# Reading a nanobody interface, mutation by mutation

The target is a peptidoglycan-binding protein from Inconstantimicrobium porci, possibly just one domain of it.

Target sequence: MPYTKAYTESRFDPVKIANDYLNGDSKKIKQLQYILQALGYSFDKIDGICGPKTTKYIGELQKELGLNVDYKFGPHTIEKALALIKENW

The binder is a nanobody of 119 residues.

Starting sequence: QVQLVESGGGLVQAGGSLRLSCGASGTKSRFVVRGWYRQASGKQRELVASIKSYGKTDYADSVKGRFTISRDNAKNTVYLQMNSLKPEDTAVYYCKATSYIDERRYDYWGQGTQVTVSS

Structure prediction before any mutation:
């Protein structure tokens, strides 16, 4: 997209960021939700949907892990989350 | 099987302190989160404080700076230190613990302990 002239500043939307990063992959999202659950981030239902609650938990966990809070639950966040689970289980 | 027992409630003057305890028995279940809830007469039960398995604490705004949740994992016990108590803190306080066994969620509740703060 080159070109047209000016970009409009987009709104910061963590839910969109988190969900787009996971490509809406329901199986991957469920695995993430189980990781969050093991750390004490409770869900009423593991549904494989990266909505506001899941996104909030991602941000909270990244903050507690000392990571940049970018809402992208990638390999680095996963590695640290699993280490916390191991250390506290 | 799993049983949560609260203790430490009672009558206290405004400005005073109490320490609640919640011991778990019946199994060596791993709890992913434990917390304290309270229910004042005629109101809904509300979260007061929680502590996640890795140590993160969360508090209701109404108690921040006055209440502290802590734990002693060797004793399988969670505590609520309540300082600068106010009459609006009067409620039945309940301990809650959550575990996941074979991916099934189990919520356990204590019987509750009365805290009464007089003016």
């Amino acid at each position: 997209m080159p070109y047209t002239k000016a970009y409009t500043e987009s709104r910061f939307d963590p839910v969109k960021i988190a969900n787009d990063y996971l490509n809406g992959d329901s199986k991957k999202i469920k695995q993430l939700q189980y990781i969050l659950q093991a750390l004490g981030y409770s869900f009423d239902k593991i549904d494989g949907i990266c909505g506001p609650k899941t996104t909030k938990y991602i941000g909270e966990l990244q903050k507690e892990l000392g990571l940049n809070v970018d809402y992208k639950f990638g390999p680095h966040t996963i590695e640290k989350a699993l280490a916390l689970i191991k250390e506290n289980w | 099987q799993v049983q949560l027992v609260e203790s430490g409630g009672g009558l206290v003057q405004a400005g005073g302190s109490l320490r609640l305890s919640c011991g778990a028995s019946g199994t060596k279940s791993r709890f992913v989160v434990r917390g304290w809830y309270r229910q004042a007469s005629g109101k809904q039960r509300e979260l007061v404080a929680s502590i996640k398995s890795y140590g993160k604490t969360d508090y209701a705004d109404s108690v921040k700076g006055r209440f502290t949740i802590s734990r002693d994992n060797a004793k399988n016990t969670v505590y609520l230190q309540m300082n600068s108590l106010k009459p609006e803190d009067t409620a039945v306080y309940y301990c809650k613990a959550t575990s996941y066994i074979d991916e099934r969620r189990y919520d356990y509740w204590g019987q509750g302990t009365q805290v009464t703060v007089s003016s």

The site on the target combines helical residues, including Gln37, Ala38, Leu39, Glu64, Leu84 and Asn88, with a loop running from Gly40 to Asp44. Numbering is sequential along each chain and follows no antibody scheme. Every structure and effect here is computed, by comparing predicted interfaces, and none is measured. Each candidate mutates the nanobody and is judged against the template, the best design up to that point.

## p.Tyr100His

Tyr100, in the binder's CDR3 loop, lies against the target's Gln37 and hydrogen-bonds to it. Can a smaller ring do the job?

Predicted binding is reduced, and the model finds no reliable placement. Histidine may hold its polar atoms at the wrong distance for Gln37.

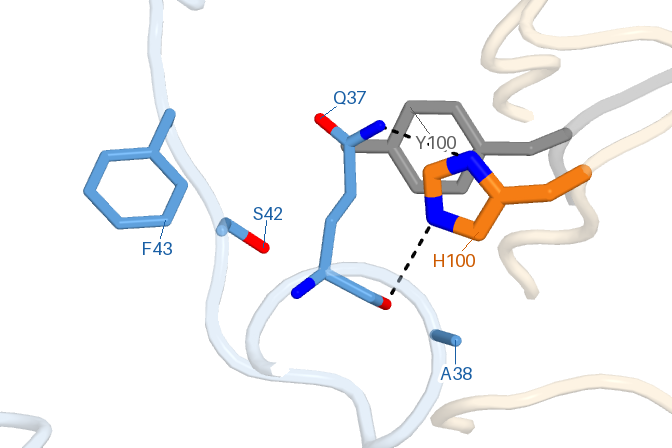
The p.Tyr100His mutation near the target's Gln37 and Ala38, with the old side chain gray, the new one orange and target residues blue. Throughout, dashed lines are the polar contacts of just the one model drawn; the text counts only contacts that most of the models share.

## p.Lys52Asn

Lys52, in CDR2, rests on the target's Gly40 and Tyr41. What does a short, neutral amide do here?

It is predicted to diminish binding, leaving the complex uncertain. Asparagine probably lacks the reach to cover that surface.

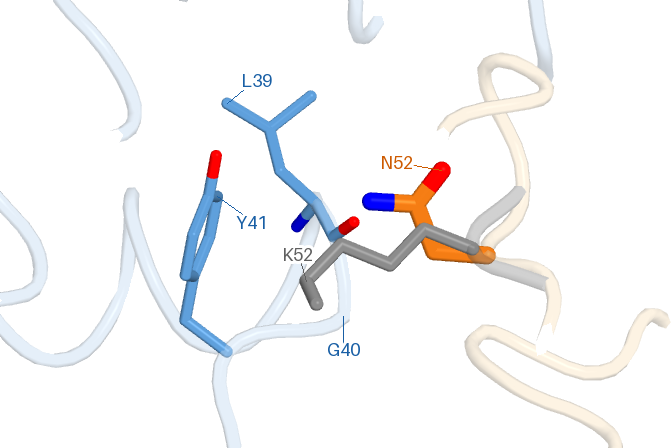
The p.Lys52Asn mutation, laid onto the template's pose, near the target's Gly40 and Tyr41.

## p.Val32Pro

Val32, in CDR1, sits against the target's Ala38 and Gly40. Is proline, similar in size, interchangeable with it?

The modelled interface deteriorates, with no dependable pose. Proline restricts the backbone and removes its amide hydrogen, which may distort the loop.

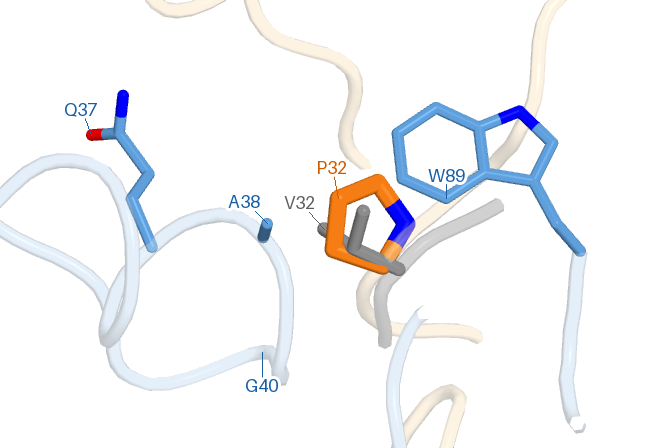
The p.Val32Pro mutation near the target's Ala38 and Gly40.

## p.Ser53Asn and p.Tyr54Trp

In CDR2, Ser53 only grazes the target's Ala38, Leu39 and Asn88. Tyr54 nestles among the target's Leu39, Tyr41, Glu64 and Leu84, hydrogen-bonding to Tyr41. Is there room for larger residues?

Predicted binding is improved, and this candidate becomes the template. Asn53 stays peripheral. Trp54 hydrogen-bonds to the target's Leu39 backbone instead of Tyr41 and extends its packing to Leu61 and Asn88. The broader ring plausibly fills this greasy patch better, though the mutations are not tested separately.

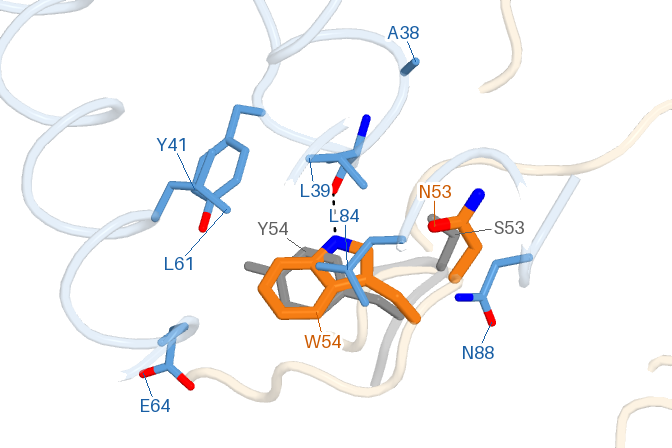
The p.Tyr54Trp and p.Ser53Asn mutations among the target's Leu39, Tyr41, Leu61, Glu64, Leu84 and Asn88.

## p.Lys52Arg and p.Lys56Ala

The binder's Lys52 covers the target's Gly40 and Tyr41, while Lys56, also in CDR2, now forms a salt bridge with the target's Glu64. What follows from lengthening one and trimming the other?

By the model, this candidate is less likely to bind. Arg52 adds a hydrogen bond to the target's Gly40 backbone and a salt bridge with Glu60, but Ala56 can only touch Glu64. The lost charge pair may outweigh the gains, or arginine may fit poorly.

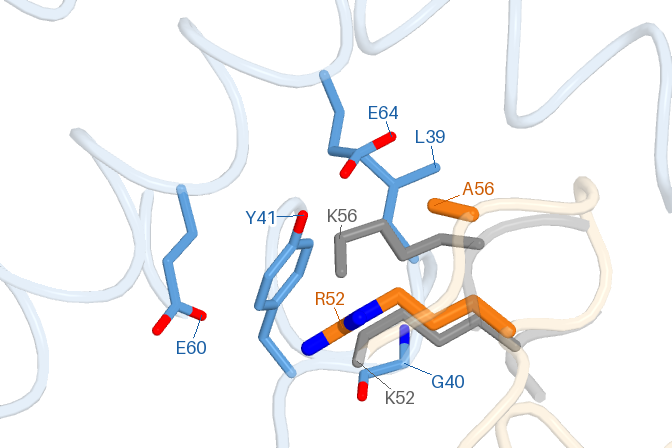
The p.Lys52Arg and p.Lys56Ala mutations near the target's Gly40, Tyr41, Glu60 and Glu64.

## p.Arg30Gly and p.Arg105Leu

Arg30, in CDR1, leans on the target's Trp89 and hydrogen-bonds to the backbone of Asn88 and Trp89. Arg105, in CDR3, pairs with the target's Asp44. Are these arginines dispensable?

Predicted binding is sharply reduced, and no trustworthy pose emerges. Polar contacts in two loops are removed together, so the blame cannot be divided.

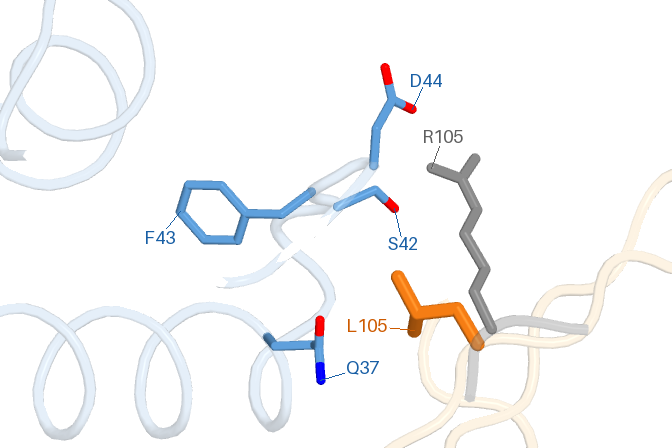
The p.Arg105Leu mutation, laid onto the template's pose, near the target's Phe43 and Asp44.

## p.Trp54Phe and p.Arg105Leu

The binder's Trp54 fills the patch around the target's Leu39, and Arg105 bridges to the target's Asp44. How do purely hydrophobic replacements fare?

The modelled interface deteriorates. Phe54 loses the backbone hydrogen bond and no longer reaches the target's Leu61 or Asn88, while Leu105 settles against Gln37. New packing of the binder's Val33 on Gly40 and Tyr100 on Ala38 apparently cannot compensate.

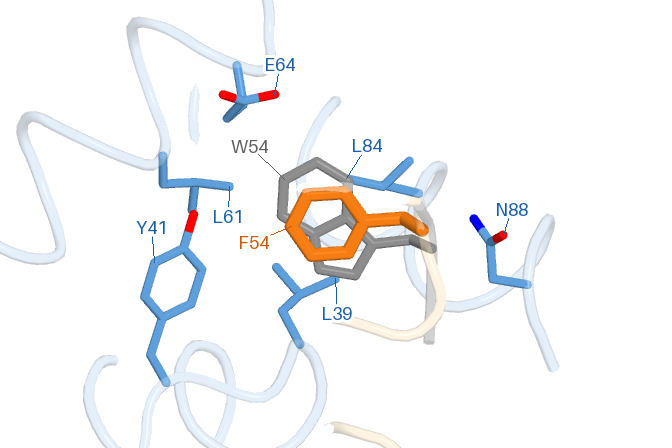
The p.Trp54Phe mutation among the target's Leu39, Tyr41, Leu61 and Leu84.

## p.Lys52Arg and p.Trp54Tyr

The binder's Lys52 and Trp54 share the target's Tyr41, and Trp54 also bonds to the Leu39 backbone. What if each becomes a close chemical relative?

The pair is predicted to diminish binding greatly, and the placement becomes unreliable. Tyrosine gave a modelled interface in the starting design, so a smaller ring alone seems an incomplete explanation; arginine may contribute.

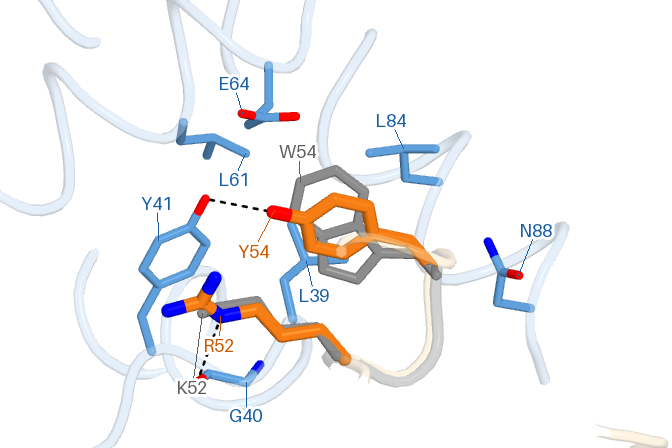
The p.Trp54Tyr and p.Lys52Arg mutations near the target's Leu39, Gly40 and Tyr41.

## p.Lys56Arg and p.Tyr100Arg

The binder's Lys56 pairs with the target's Glu64, and Tyr100 now simply rests on the target's Gln37. Does arginine suit these positions?

The candidate is much less likely to bind, by the model, which cannot place it with confidence. Position 56 keeps its charge, so bulk there or a long, charged residue at 100 could be responsible.

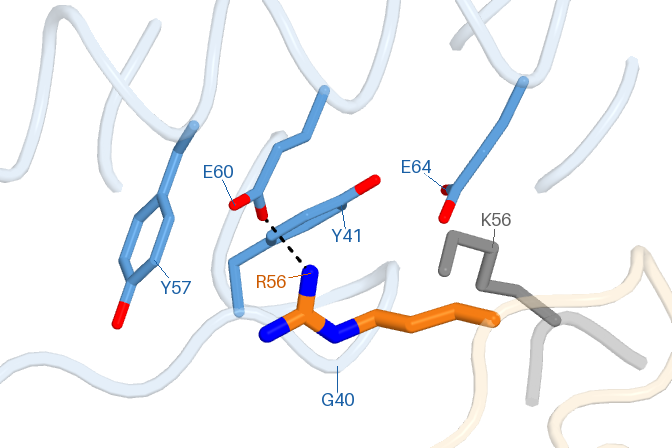
The p.Lys56Arg mutation near the target's Glu60 and Glu64.

## p.Trp54Met and p.Tyr100Ser

The binder's Trp54 spans the target's Leu39, Leu61 and Leu84, while Tyr100 touches the target's Gln37. Can the nanobody do without both rings?

Predicted binding is greatly reduced, with no convincing pose. Methionine offers neither tryptophan's flat face nor its hydrogen-bond donor, but this pair alone cannot show which mutation matters.

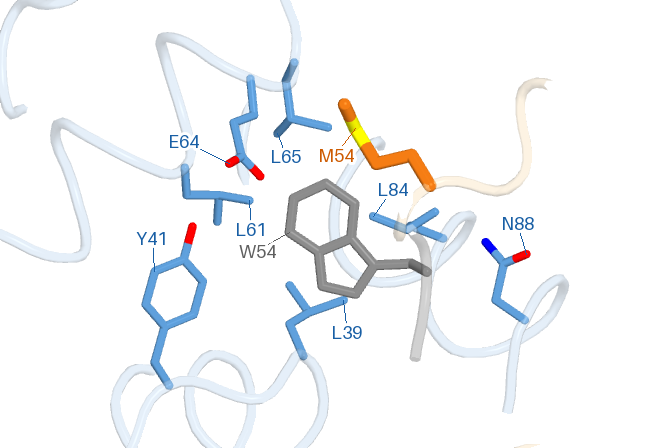
The p.Trp54Met mutation among the target's Leu39, Tyr41, Leu61 and Leu84.

## p.Arg30Gln and p.Val32Leu

In CDR1, Arg30 holds the target's Asn88 and Trp89, and Val32 meets the target's Ala38 and Gly40. How does the loop take a neutral amide and an extra carbon?

The modelled interface deteriorates severely, leaving the arrangement in doubt. Glutamine may fall short of the target's backbone, or leucine may crowd a close fit.

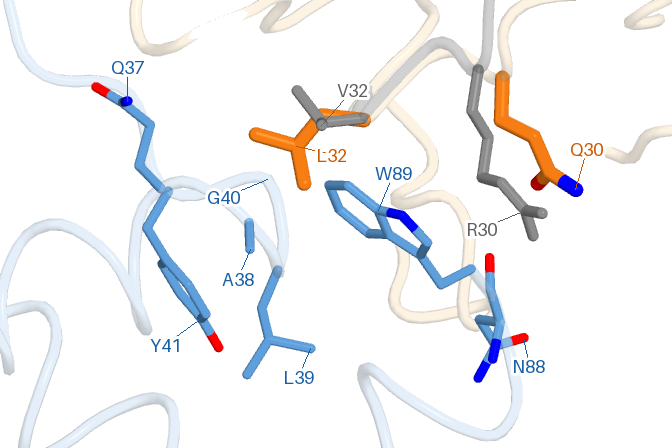
The p.Val32Leu and p.Arg30Gln mutations, laid onto the template's pose, near the target's Ala38, Gly40, Asn88 and Trp89.

## p.Arg105Ile

The binder's Arg105 makes its salt bridge with the target's Asp44. What happens when it alone turns hydrophobic?

Predicted binding is steeply reduced, and the pose is uncertain. A branched, nonpolar side chain probably suits this polar stretch poorly, since it can offer neither a charge nor a hydrogen bond.

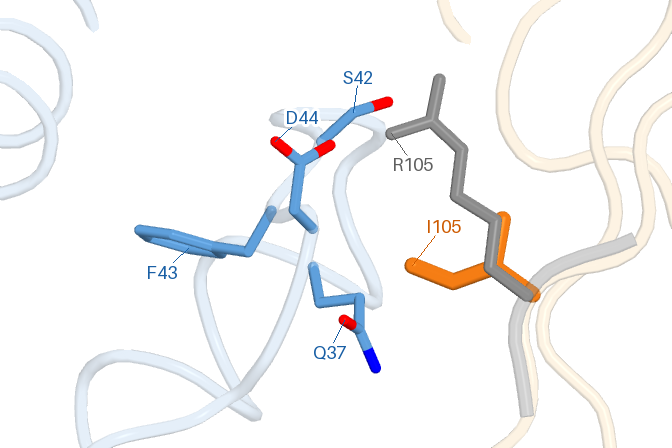
The p.Arg105Ile mutation, laid onto the template's pose, near the target's Ser42, Phe43 and Asp44.

## p.Tyr100Ser

The binder's Tyr100 lies on the target's Gln37 without a hydrogen bond. What does serine do with no accompanying mutation?

It is predicted to boost binding greatly, and this candidate becomes the template. Ser100 hydrogen-bonds to Gln37, and the binder's Val33 gains contact with the target's Gly40. A small hydroxyl side chain may let the surfaces settle closer.

Arg105 loses its salt bridge with the target's Asp44, so that pairing is evidently not essential. The result also points to methionine as the likely problem in the earlier serine-containing candidate.

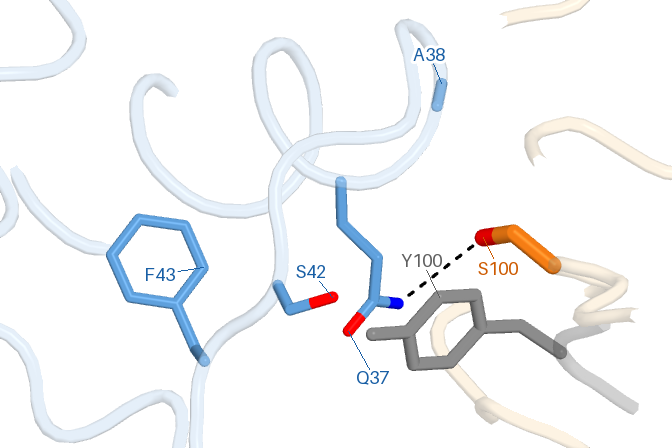
The p.Tyr100Ser mutation near the target's Gln37 and Ala38.

## p.Asn53Pro

The binder's Asn53 just brushes the target's Asn88. Is such a peripheral position free to vary?

By the model, the proline candidate is far less likely to bind, and it has no secure placement. Lost contacts hardly explain this; proline may bend the backbone that positions neighbouring Lys52 and Trp54.

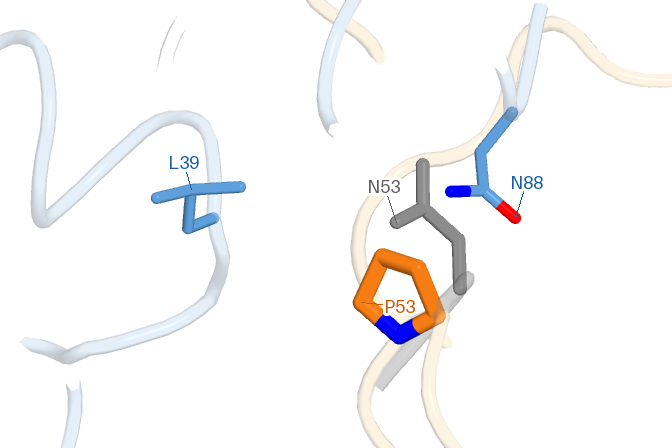
The p.Asn53Pro mutation near the target's Leu39 and Asn88.

## p.Lys52Tyr

The binder's Lys52 still lies across the target's Gly40 and Tyr41. Would an aromatic ring serve here?

The modelled interface deteriorates markedly. Tyr52 keeps those contacts and adds the target's Leu39, yet the binder's Ser100 loses its hydrogen bond to Gln37. The rigid ring may shift the whole nanobody, so added local packing can carry a distant cost.

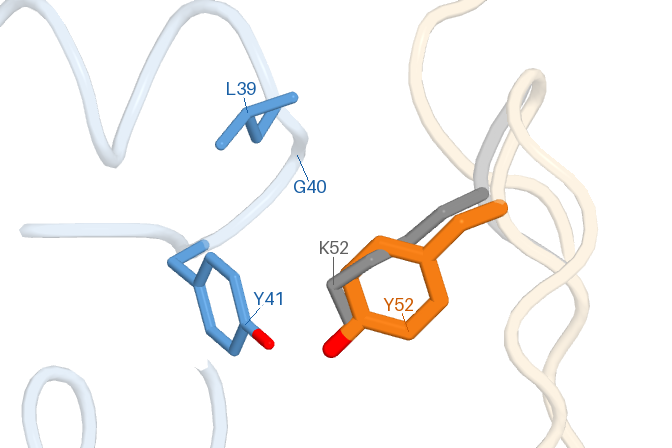
The p.Lys52Tyr mutation against the target's Leu39, Gly40 and Tyr41.

## p.Val33Thr and p.Asn53Ser

Val33, in CDR1, touches the target's Gly40, and the binder's Asn53 skims the target's Asn88. What do hydroxyl groups bring?

Predicted binding is reduced. Thr33 hydrogen-bonds to the Gly40 backbone, Ser53 stays marginal, and the binder's Arg105 gains a hydrogen bond to the target's Ser42. These contacts do not account for the decline.

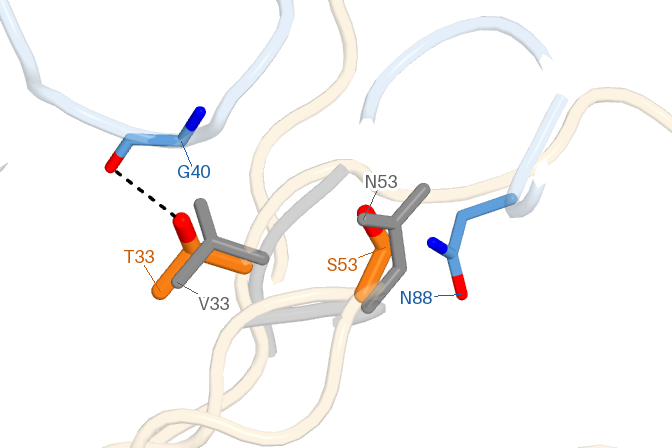
The p.Val33Thr and p.Asn53Ser mutations near the target's Gly40 and Asn88.

## p.Val33Ile and p.Arg104His

The binder's Val33 sits on the target's Gly40, while Arg104, in CDR3, scarcely reaches the target's Gln37. How are a larger hydrophobe and a histidine received?

Together they are predicted to diminish binding substantially, with no reliable pose. Isoleucine may crowd Gly40, or histidine may alter the shape of CDR3.

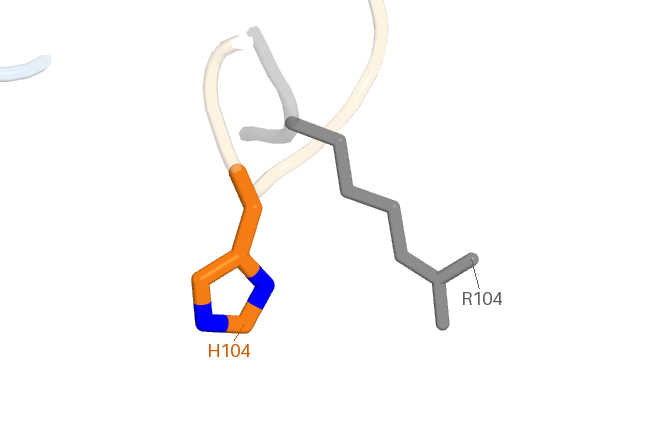
The p.Arg104His mutation, laid onto the template's pose, with no target residue close enough to draw.

## p.Glu103Asp

Glu103, in CDR3, lies against the target's Tyr34. Does shortening this acid matter?

Predicted binding is essentially unchanged, and the template stays. Asp103 keeps the Tyr34 contact and adds a hydrogen bond from its backbone to the target's Gln37, suggesting that either length fits.

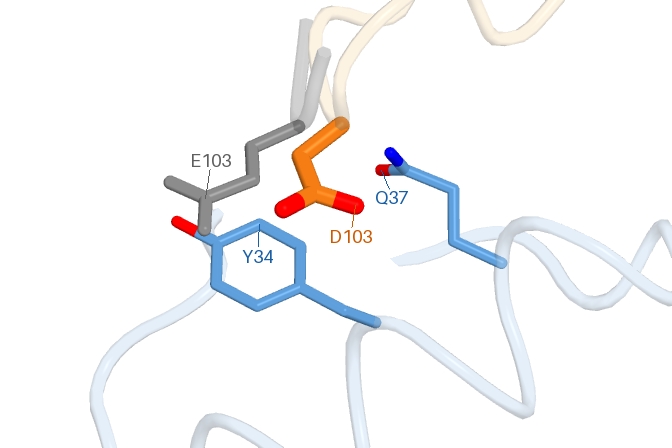
The p.Glu103Asp mutation near the target's Tyr34 and Gln37.

## What this target wants from a binder

The best design overall carries p.Ser53Asn, p.Tyr54Trp and p.Tyr100Ser. Its predicted binding is greatly improved over the start, although the modelled interface is only moderately confident.

Final sequence: QVQLVESGGGLVQAGGSLRLSCGASGTKSRFVVRGWYRQASGKQRELVASIKNWGKTDYADSVKGRFTISRDNAKNTVYLQMNSLKPEDTAVYYCKATSSIDERRYDYWGQGTQVTVSS

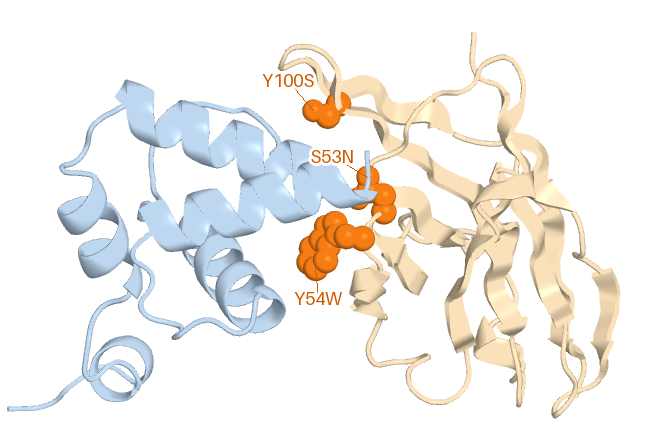
The final complex, with the target pale blue, the binder pale orange and the side chains that differ from the start as orange spheres.

The predictions favor a broad aromatic with a hydrogen-bond donor at binder position 54, where tryptophan covers the target's Leu39, Tyr41 and Leu84 and bonds to the Leu39 backbone. At 100 they favor a small serine that bonds to the target's Gln37.

Around the target's Gly40, they favor compact valines at binder positions 32 and 33 and a slender lysine at 52. The binder's Arg105 is best kept, bonding to the target's Phe43 backbone. So are Arg30 against the target's Trp89 and Lys56 against Glu64, though these two, like Val33, are only ever mutated in pairs. Position 103 accepts either acid.

The predictions argue against proline at 32 or 53, asparagine or tyrosine at 52, histidine at 100 and isoleucine at 105. They also caution against chasing extra hydrogen bonds or packing, since several candidates gain contacts while their modelled interfaces deteriorate.